# Shaping a nanobody against a phosphopantetheine-binding protein

A tyrosine stands on one of the target's helices, offering both an aromatic face for packing and a hydroxyl for hydrogen bonding. The target is a phosphopantetheine-binding protein from Amycolatopsis, possibly a single domain of it, and the binder is a 117-residue nanobody.

Target sequence: MPDRACPIGDYGRHRLPVNGFVMVAAGRLVYRRAMFSLSADEVESRIKRILVEDAYLDLPVDSIRASDGLAVDLGLDSLGFTELRVQCERQFATKIPDEQFNSVRFHSVGSVRDLILELHR

Starting nanobody: QVQLQESGGGLVQAGGSLRLSCKASGIIISEYVMTWYRQAPGKERELVALILPAGLTATVDSVKGRFTISRDNVQNTVYLEMNNLKPEDTAVYYCNADNIFSGANYWGQGTQVTVSS

This is the structural model for those sequences.
């Protein structure tokens, strides 16, 4: 009997027979391991663009530094923090757990960059 | 109704180049993690390269410097530029679209790449 245990698309929901478990639960883990070279600088640059383009921060992108405090230095408000989280999740293809959406992890551009790198590791 | 159509595969001599295309319909590729996978006979399907919605890319070490993933959002098409091909690159190459928020995941049917020595 030929092994049809894991045709990827059609049986995705139980995804255990071949790389199914790895594809669903570790699908992001598998490509995270393959993405060892995701650039911290590129992540940082994209976060700065999100702040200007999607959270509508009225600053030149080039003036934003990784060490700038999102609230205290850049003036990001509660709507801006929510938009930053949503856009980071979408654009970096990762879910940010509610417990990580806090003032410590979302303190600065650099701390968000580090969180994104950690979630992709 | 969602379709990923790979093309551009074929037979090529070692050292040669190919460009694979994955034309998408029914989805907007910039909302998906678009990935090229490959599967050689008797081996597990393996990730080759991907491009995030943000436009950032990554490749596995075995093809770094030789393969480049890119996309054209106007044509709704993802590409894999493969240079300096080696016999070990012989495989069926699959395009995948994954949106982790909707749970949507789509595969193409694959295109054969055969690299002769």
């Amino acid at each position: 009997m030929p092994d049809r245990a894991c045709p990827i698309g059609d049986y995705g929901r139980h995804r255990l027979p071949v790389n199914g478990f790895v594809m669903v639960a570790a699908g992001r883990l598998v490509y995270r391991r393959a993405m060892f070279s995701l650039s911290a600088d590129e992540v940082e640059s994209r976060i700065k663009r999100i702040l200007v383009e999607d959270a509508y921060l009225d600053l030149p992108v080039d003036s934003i530094r990784a060490s700038d405090g999102l609230a205290v230095d850049l003036g990001l408000d509660s709507l801006g923090f929510t938009e930053l989280r949503v856009q980071c999740e979408r654009q970096f293809a990762t879910k940010i757990p509610d417990e990580q959406f806090n003032s410590v992890r979302f303190h600065s551009v650099g701390s968000v960059r580090d969180l994104i790198l950690e979630l992709h590791r | 109704q969602v379709q990923l159509q790979e093309s551009g595969g074929g037979l090529v001599q070692a050292g040669g180049s190919l460009r694979l295309s994955c034309k998408a319909s029914g989805i907007i590729i910039s909302e998906y993690v678009m990935t090229w996978y490959r599967q050689a006979p008797g081996k597990e399907r393996e990730l080759v390269a991907l491009i995030l919605p943000a436009g950032l890319t990554a490749t596995v070490d075995s093809v770094k410097g030789r393969f480049t993933i890119s996309r054209d959002n106007v044509q709704n098409t993802v590409y894999l530029e493969m240079n300096n091909l080696k016999p070990e690159d012989t495989a069926v190459y699959y395009c995948n679209a994954d949106n982790i928020f909707s749970g949507a995941n789509y595969w193409g049917q694959g295109t054969q790449v055969t690299v002769s020595s």

All structures and effects on binding described here come from calculation, not experiment. Residues are numbered sequentially along each chain, without an antibody numbering scheme. Each trial mutates the working design, the best nanobody so far, and is compared with it.

At the start, the nanobody's framework Leu47 and CDR2 Leu50 rest on that tyrosine, target Tyr31. More of CDR2 covers target Leu38, Gln91 and Phe92, while CDR3 reaches target Arg28 and the stretch from Glu89 to Lys95.

## The helix bearing Arg28 and Tyr31

The first trial is Asp98Trp in CDR3, and predicted binding is greatly reduced. The aspartate forms a salt bridge with target Arg28, whereas the tryptophan variant has no reliable docked structure. Trading a charge pair for a bulky ring appears costly in this setting, and the starting design stays.

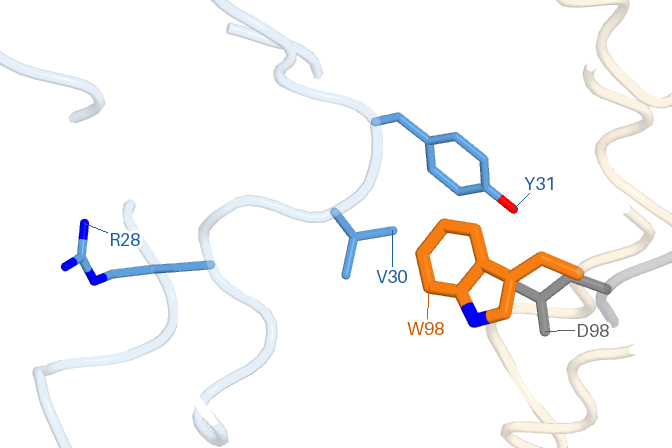
Asp98Trp near target Arg28, Val30 and Tyr31, with the old side chain in gray, the new one in orange and the target in blue. The close-ups each come from a single predicted structure, whose polar contacts are dashed; a bond that most other predictions lack is treated as absent in the text.

Ala58Val in CDR2 is predicted to improve binding greatly. Alanine only grazes target Met35, but valine packs against target Ala34 and Leu38, its two extra methyl groups plausibly filling out a hydrophobic patch. The nanobody also shifts, bringing its Leu47 onto target Ala34 and letting its Asp98 pack and hydrogen-bond with target Tyr31. Val58 joins the working design.

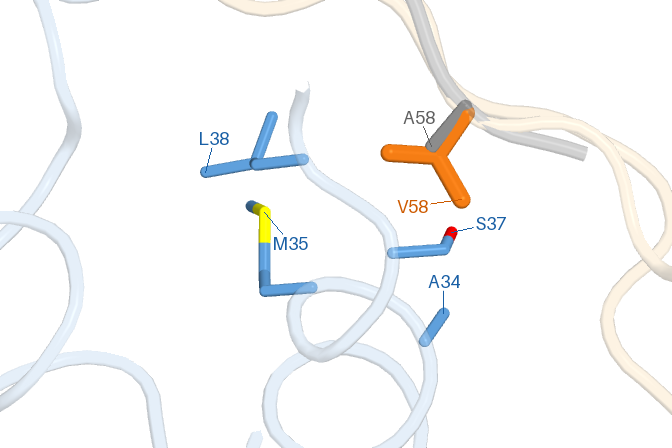
Ala58Val beside target Ala34, Met35 and Leu38.

## CDR2 beside Gln91 and Phe92

With Ala54Gly, predicted binding is improved. The alanine packs against target Arg46, Gln91 and Phe92 and makes a backbone-to-backbone hydrogen bond with Gln91. Glycine gives up the packing, keeps that bond and adds one from its backbone to Arg46, while the binder's Leu56 settles onto target Phe92. Losing the methyl may let the loop sit more comfortably. Gly54 is carried forward.

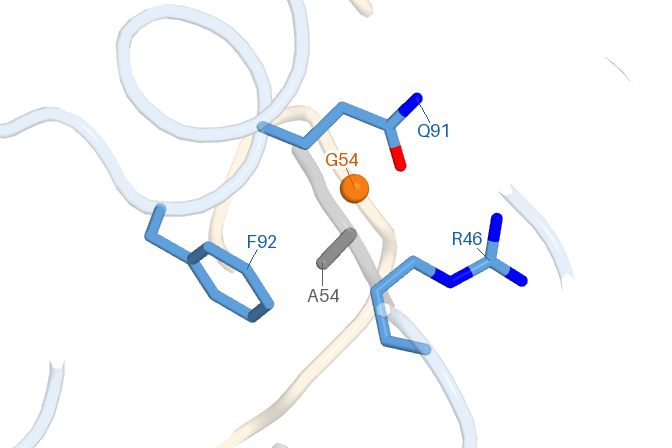
Ala54Gly with target Arg46, Gln91 and Phe92.

## CDR3 and CDR1

Asn99Arg and Gly103Tyr, made together in CDR3, are strongly disfavored by the calculation. Asn99 hydrogen-bonds through its backbone to target Arg28; the arginine finds no lasting contact, and the tyrosine only brushes Arg28, where glycine had no stable partner. The binder's Asp98 also lets go of target Tyr31, and its Val58 of Leu38. Charge repulsion or added bulk could be responsible.

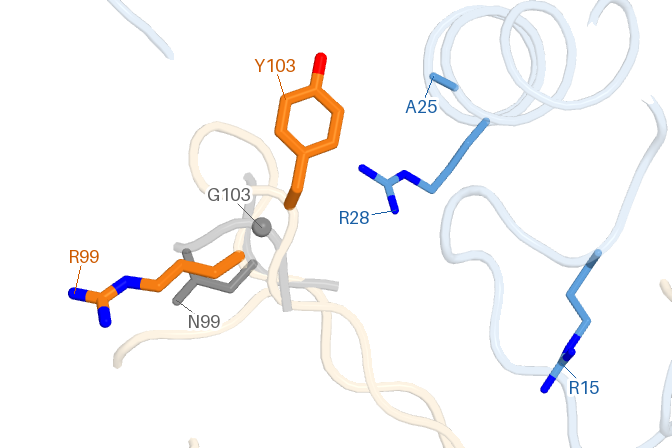
Asn99Arg and Gly103Tyr near target Arg15, Ala25 and Arg28.

Combining Val33Glu in CDR1 with Tyr106Trp in CDR3 sharply reduces predicted binding. Val33 packs on target Tyr31, Tyr106 has no consistent contact, and the variant cannot be placed with confidence. A charge against the target's ring is a likely problem, though the pair leaves the cause open.

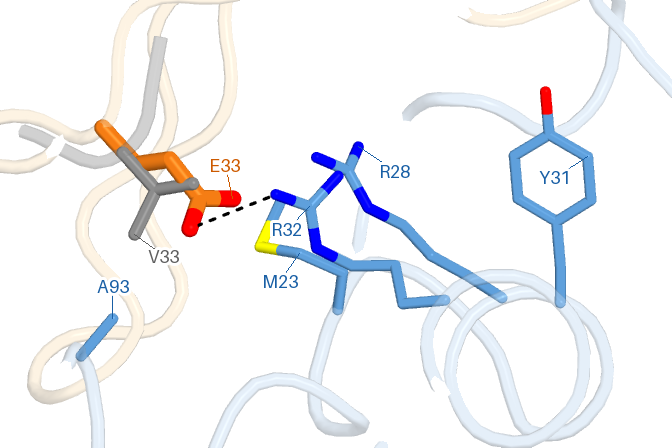
Val33Glu among target Arg28, Tyr31 and Arg32.

After Ile28Thr in CDR1, predicted binding is essentially unchanged. The pose moves somewhat, but neither side chain holds a contact with the target, which fits the indifference to polarity here. The working design keeps isoleucine.

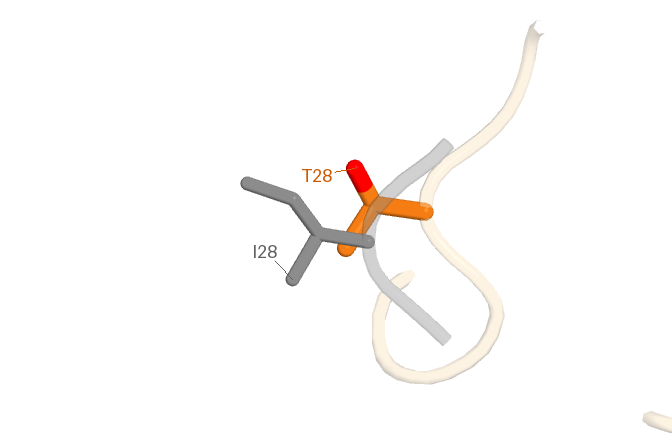
Ile28Thr, with no target residue near enough to draw.

Val33Lys on its own is predicted to impair binding severely. A long, charged chain replaces the valine lying on target Tyr31, and no dependable complex emerges. Taken with the glutamate variant, this suggests that the position suits a compact, nonpolar residue.

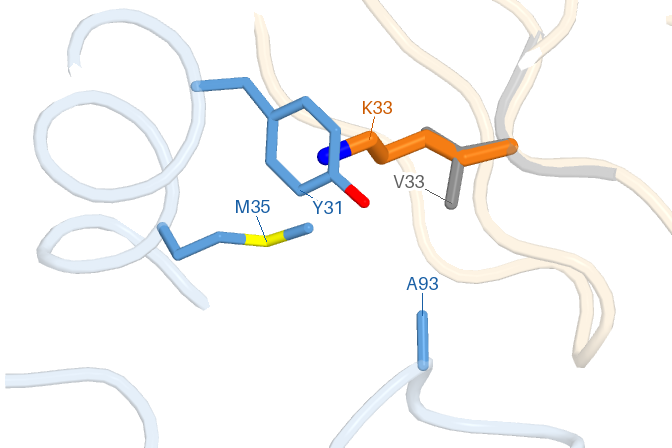
Val33Lys, laid onto the earlier design's pose, with target Tyr31, Met35 and Ala93.

## Around Arg90 and the flank of CDR3

The calculation strongly disfavors Pro53Leu in CDR2 paired with Ala104Leu in CDR3. Pro53 now packs on target Arg90, while Ala104 has no regular partner. The variant's placement is uncertain, so neither leucine can be singled out.

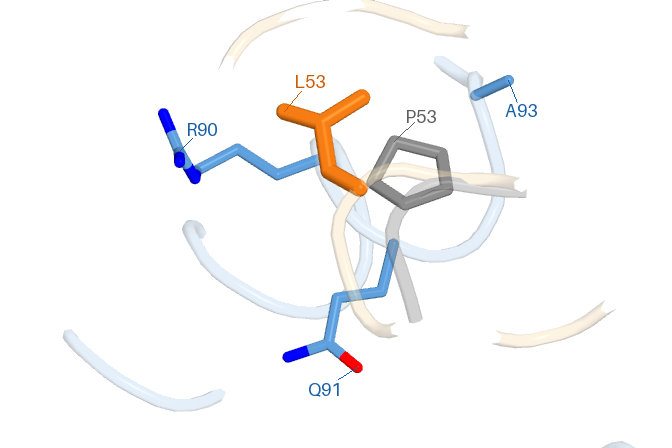
Pro53Leu beside target Arg90, Gln91 and Ala93.

Asn105His in CDR3 reduces predicted binding. The asparagine makes no lasting contact, and histidine just reaches target Arg28. As the pose slides, the binder's Leu50 and Val58 pick up target Phe36, but Leu47 leaves target Val30 and Ala34, and Leu50 leaves Met35. A peripheral change thus seems able to unsettle distant packing.

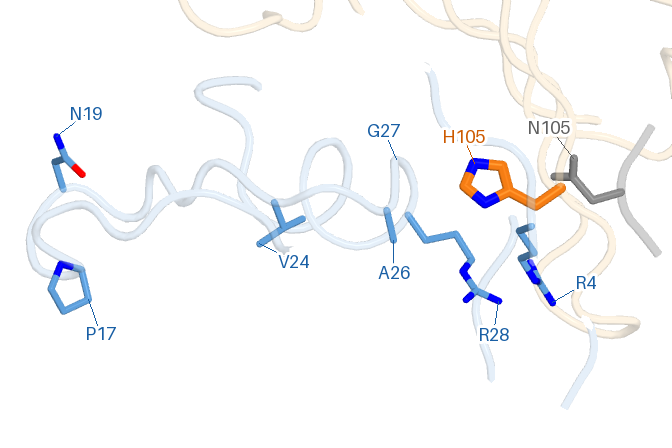
Asn105His near target Val24, Gly27 and Arg28.

When Pro53Gly is combined with Phe101Gln in CDR3, predicted binding falls steeply. Phe101 lies against target Glu89, Arg90, Thr94 and Lys95, whose side-chain carbons can cradle a ring despite their polar groups. The variant lacks both this ring and the proline against Arg90, and it has no convincing pose. Either loss could account for that.

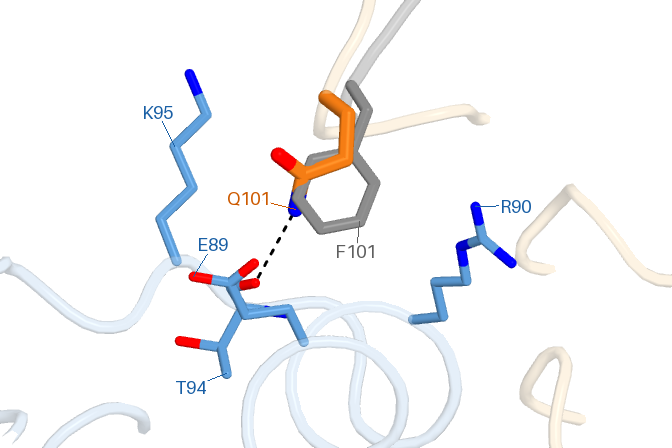
Phe101Gln with target Glu89, Arg90, Thr94 and Lys95.

Pro53Trp alone is predicted to impair binding greatly. The proline's contact with target Arg90 gives way to a complex that cannot be modelled reliably. The indole may be too large, or the loop may need proline's backbone constraint.

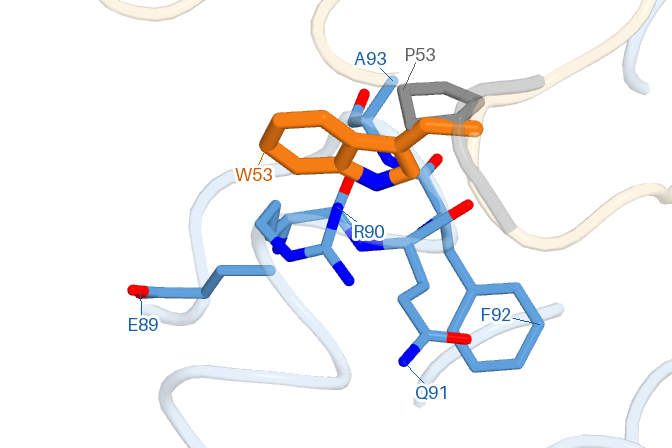
Pro53Trp, laid onto the earlier design's pose, near target Arg90, Gln91 and Phe92.

## CDR2 between the helices

Leu50Ser with Leu52Gly leaves predicted binding much reduced. Leu50 covers target Tyr31 and Met35, and Leu52 spans target Met35, Leu38 and Phe92. Serine holds no contact, glycine only skims Tyr31, and the nanobody adopts a different pose. The pair probably strips out the hydrophobic center of the interface.

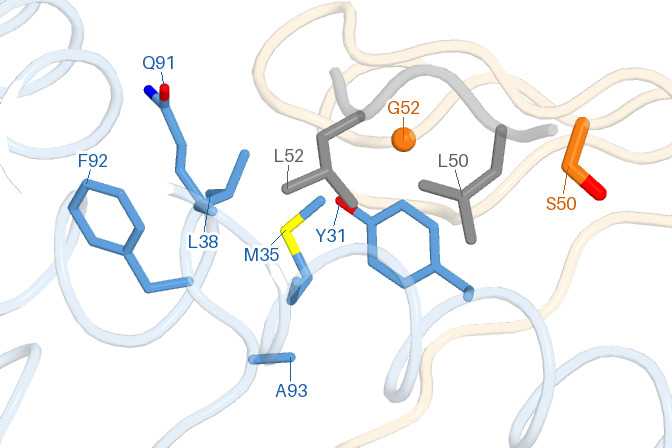
Leu50Ser and Leu52Gly facing target Tyr31, Met35, Leu38 and Phe92.

Pro53Val is heavily disfavored by the calculation. Valine packs on target Arg90 as proline does, but its neighbors suffer: Gly54 loses its backbone bond to target Gln91, Leu52 leaves target Leu38, and Leu56 leaves target Arg46. This suggests that proline matters chiefly for shaping the loop, which would fit the other replacements too.

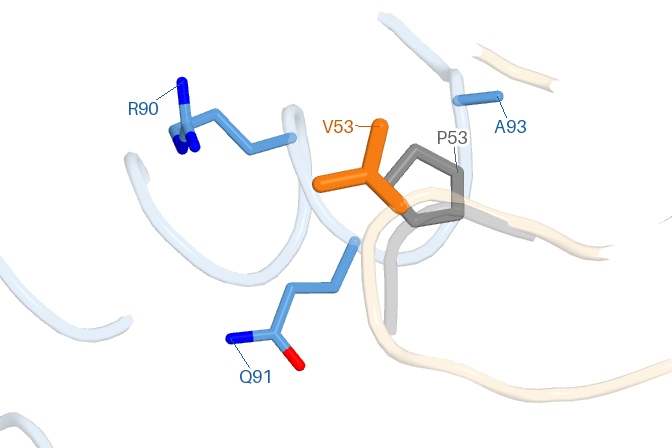
Pro53Val beside target Arg90, Gln91 and Ala93.

For Ser30Tyr in CDR1 together with Leu50Thr, predicted binding is reduced. Tyrosine, like serine, merely grazes target Arg90. Threonine keeps only a faint touch on target Tyr31, where leucine packs on both Tyr31 and Met35. The shorter, more polar residue at 50 is the likelier cause, although it is not tested alone.

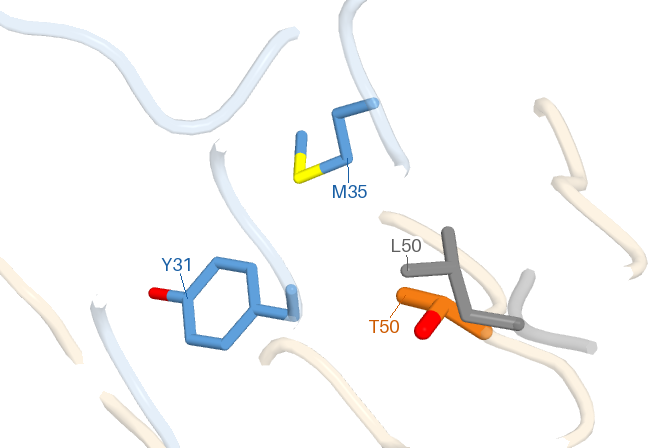
Leu50Thr with target Tyr31 and Met35.

Pro53Thr plus Leu56Val is predicted to impair binding markedly. Leu56 nestles among target Leu38, Glu42, Val43, Arg46 and Phe92, and the variant yields no trustworthy pose. Valine may be too short for this site, but replacing the proline that rests on target Arg90 could suffice to explain the result.

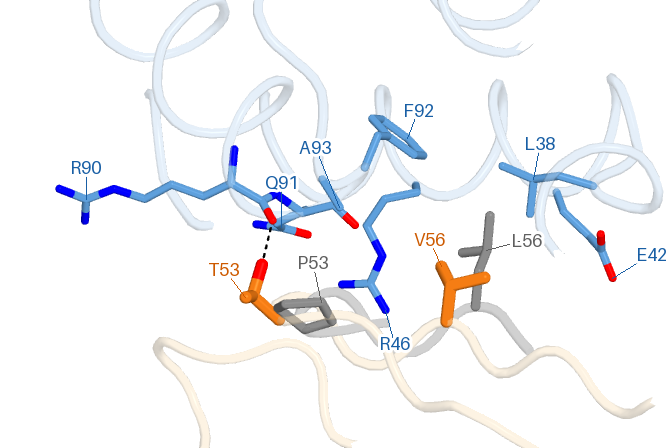
Pro53Thr and Leu56Val near target Leu38, Arg46, Arg90 and Phe92.

## The loops along Arg28 to Leu38

Asn99Gly brings a large reduction in predicted binding. The backbone hydrogen bond to target Arg28 disappears, and the binder's Ile100 slips off target Thr94. Glycine still has the backbone atoms for that bond, so an altered CDR3 shape is a reasonable inference, and it could apply to the arginine variant as well.

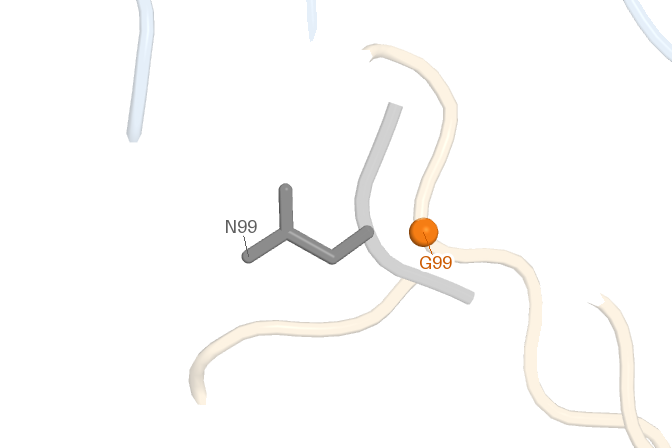
Asn99Gly, with no target residue close enough to be shown.

Pairing Pro53Leu with Asn105His is strongly disfavored by the calculation. The proline against target Arg90 is replaced along with an asparagine that has no firm contact, and no clear pose results. The drop exceeds that for Asn105His alone, consistent with a structural role for the proline.

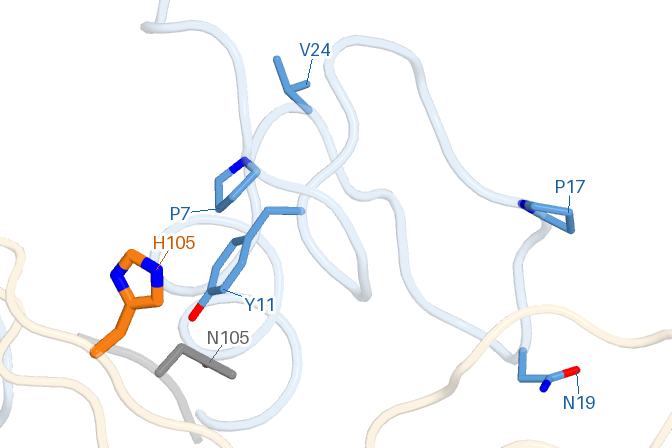
Asn105His near target Pro17, Asn19 and Val24.

The reversion Val58Ala is predicted to impair binding. Alanine trades valine's contacts with target Ala34 and Leu38 for one with Phe36, which the binder's Leu50 also reaches. Meanwhile Leu47 loses target Val30 and Ala34, and Leu52 loses target Met35. As with Asn105His, a drift toward Phe36 accompanies poorer packing along the helix. Valine stays.

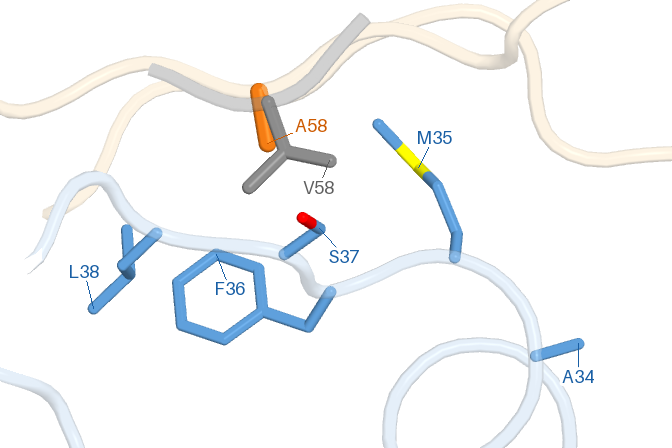
Val58Ala beside target Ala34, Phe36 and Leu38.

With Asp98Trp and Ser102Thr together in CDR3, predicted binding is improved. Tryptophan retains the aspartate's packing on target Arg28 and Tyr31 but gives up the salt bridge and hydrogen bond. Neither serine nor threonine at 102 has a persistent contact. The binder's Leu47 leaves target Tyr31, Leu52 leaves target Leu38, and Asn99 loses its bond to target Arg28, so that bond is evidently dispensable here.

A broad indole against an arginine and a tyrosine may offset these losses, though the contacts alone do not explain the gain. The contrast with the first trial could reflect Val58, Gly54, Thr102 or some combination. Both mutations are kept.

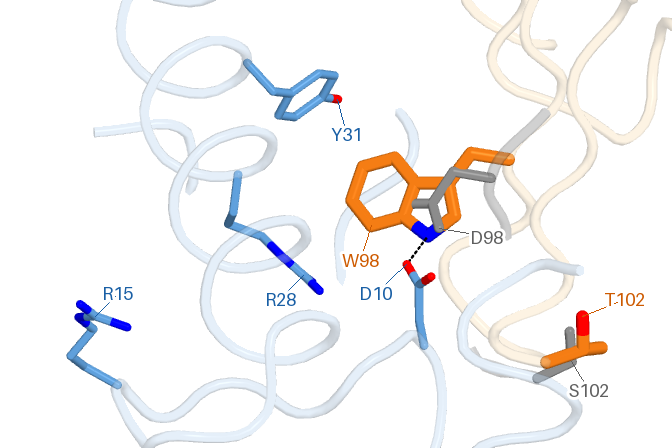
Asp98Trp and Ser102Thr with target Arg15, Arg28 and Tyr31.

## The assembled interface

The best design overall carries Ala54Gly, Ala58Val, Asp98Trp and Ser102Thr. Its predicted binding is greatly improved over the start, and its interface is modelled with confidence.

Final nanobody: QVQLQESGGGLVQAGGSLRLSCKASGIIISEYVMTWYRQAPGKERELVALILPGGLTVTVDSVKGRFTISRDNVQNTVYLEMNNLKPEDTAVYYCNAWNIFTGANYWGQGTQVTVSS

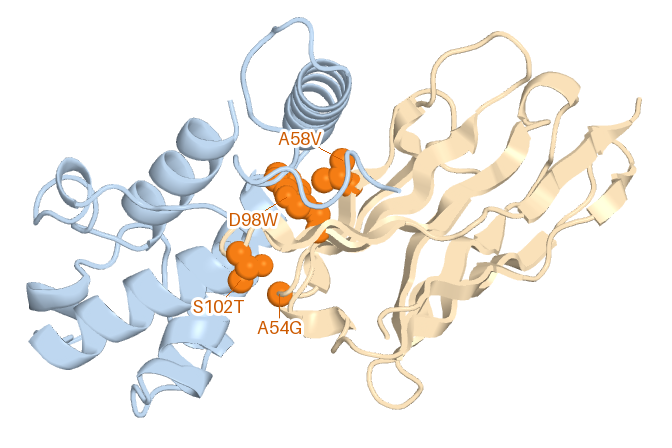
The final complex, with the target in pale blue, the binder in pale orange and the side chains that differ from the start as orange spheres.

## What the target wants from a binder

The predictions favor continuous nonpolar packing along the target's helical face. The binder's Leu47 covers target Val30 and Ala34, Leu50 covers Tyr31 and Met35, Leu52 bridges Met35 and Phe92, and Leu56 sits between Leu38 and Arg46. At binder position 58, valine is preferred to alanine. The adjoining CDR2 turn does best with Pro53 and with Gly54, whose backbone pairs with target Gln91.

In CDR3, Ile100 and Phe101 supply hydrophobic surface for the target stretch from Glu89 to Lys95, and Asn99 is best retained. Position 98 faces target Arg28 and Tyr31, where tryptophan is favored only in company with the other retained mutations.

The calculations argue against a charge at binder position 33, any tested replacement of Pro53, and histidine at 105. They also disfavor shrinking the CDR2 leucines or making Phe101 polar, although that evidence comes only from paired mutations.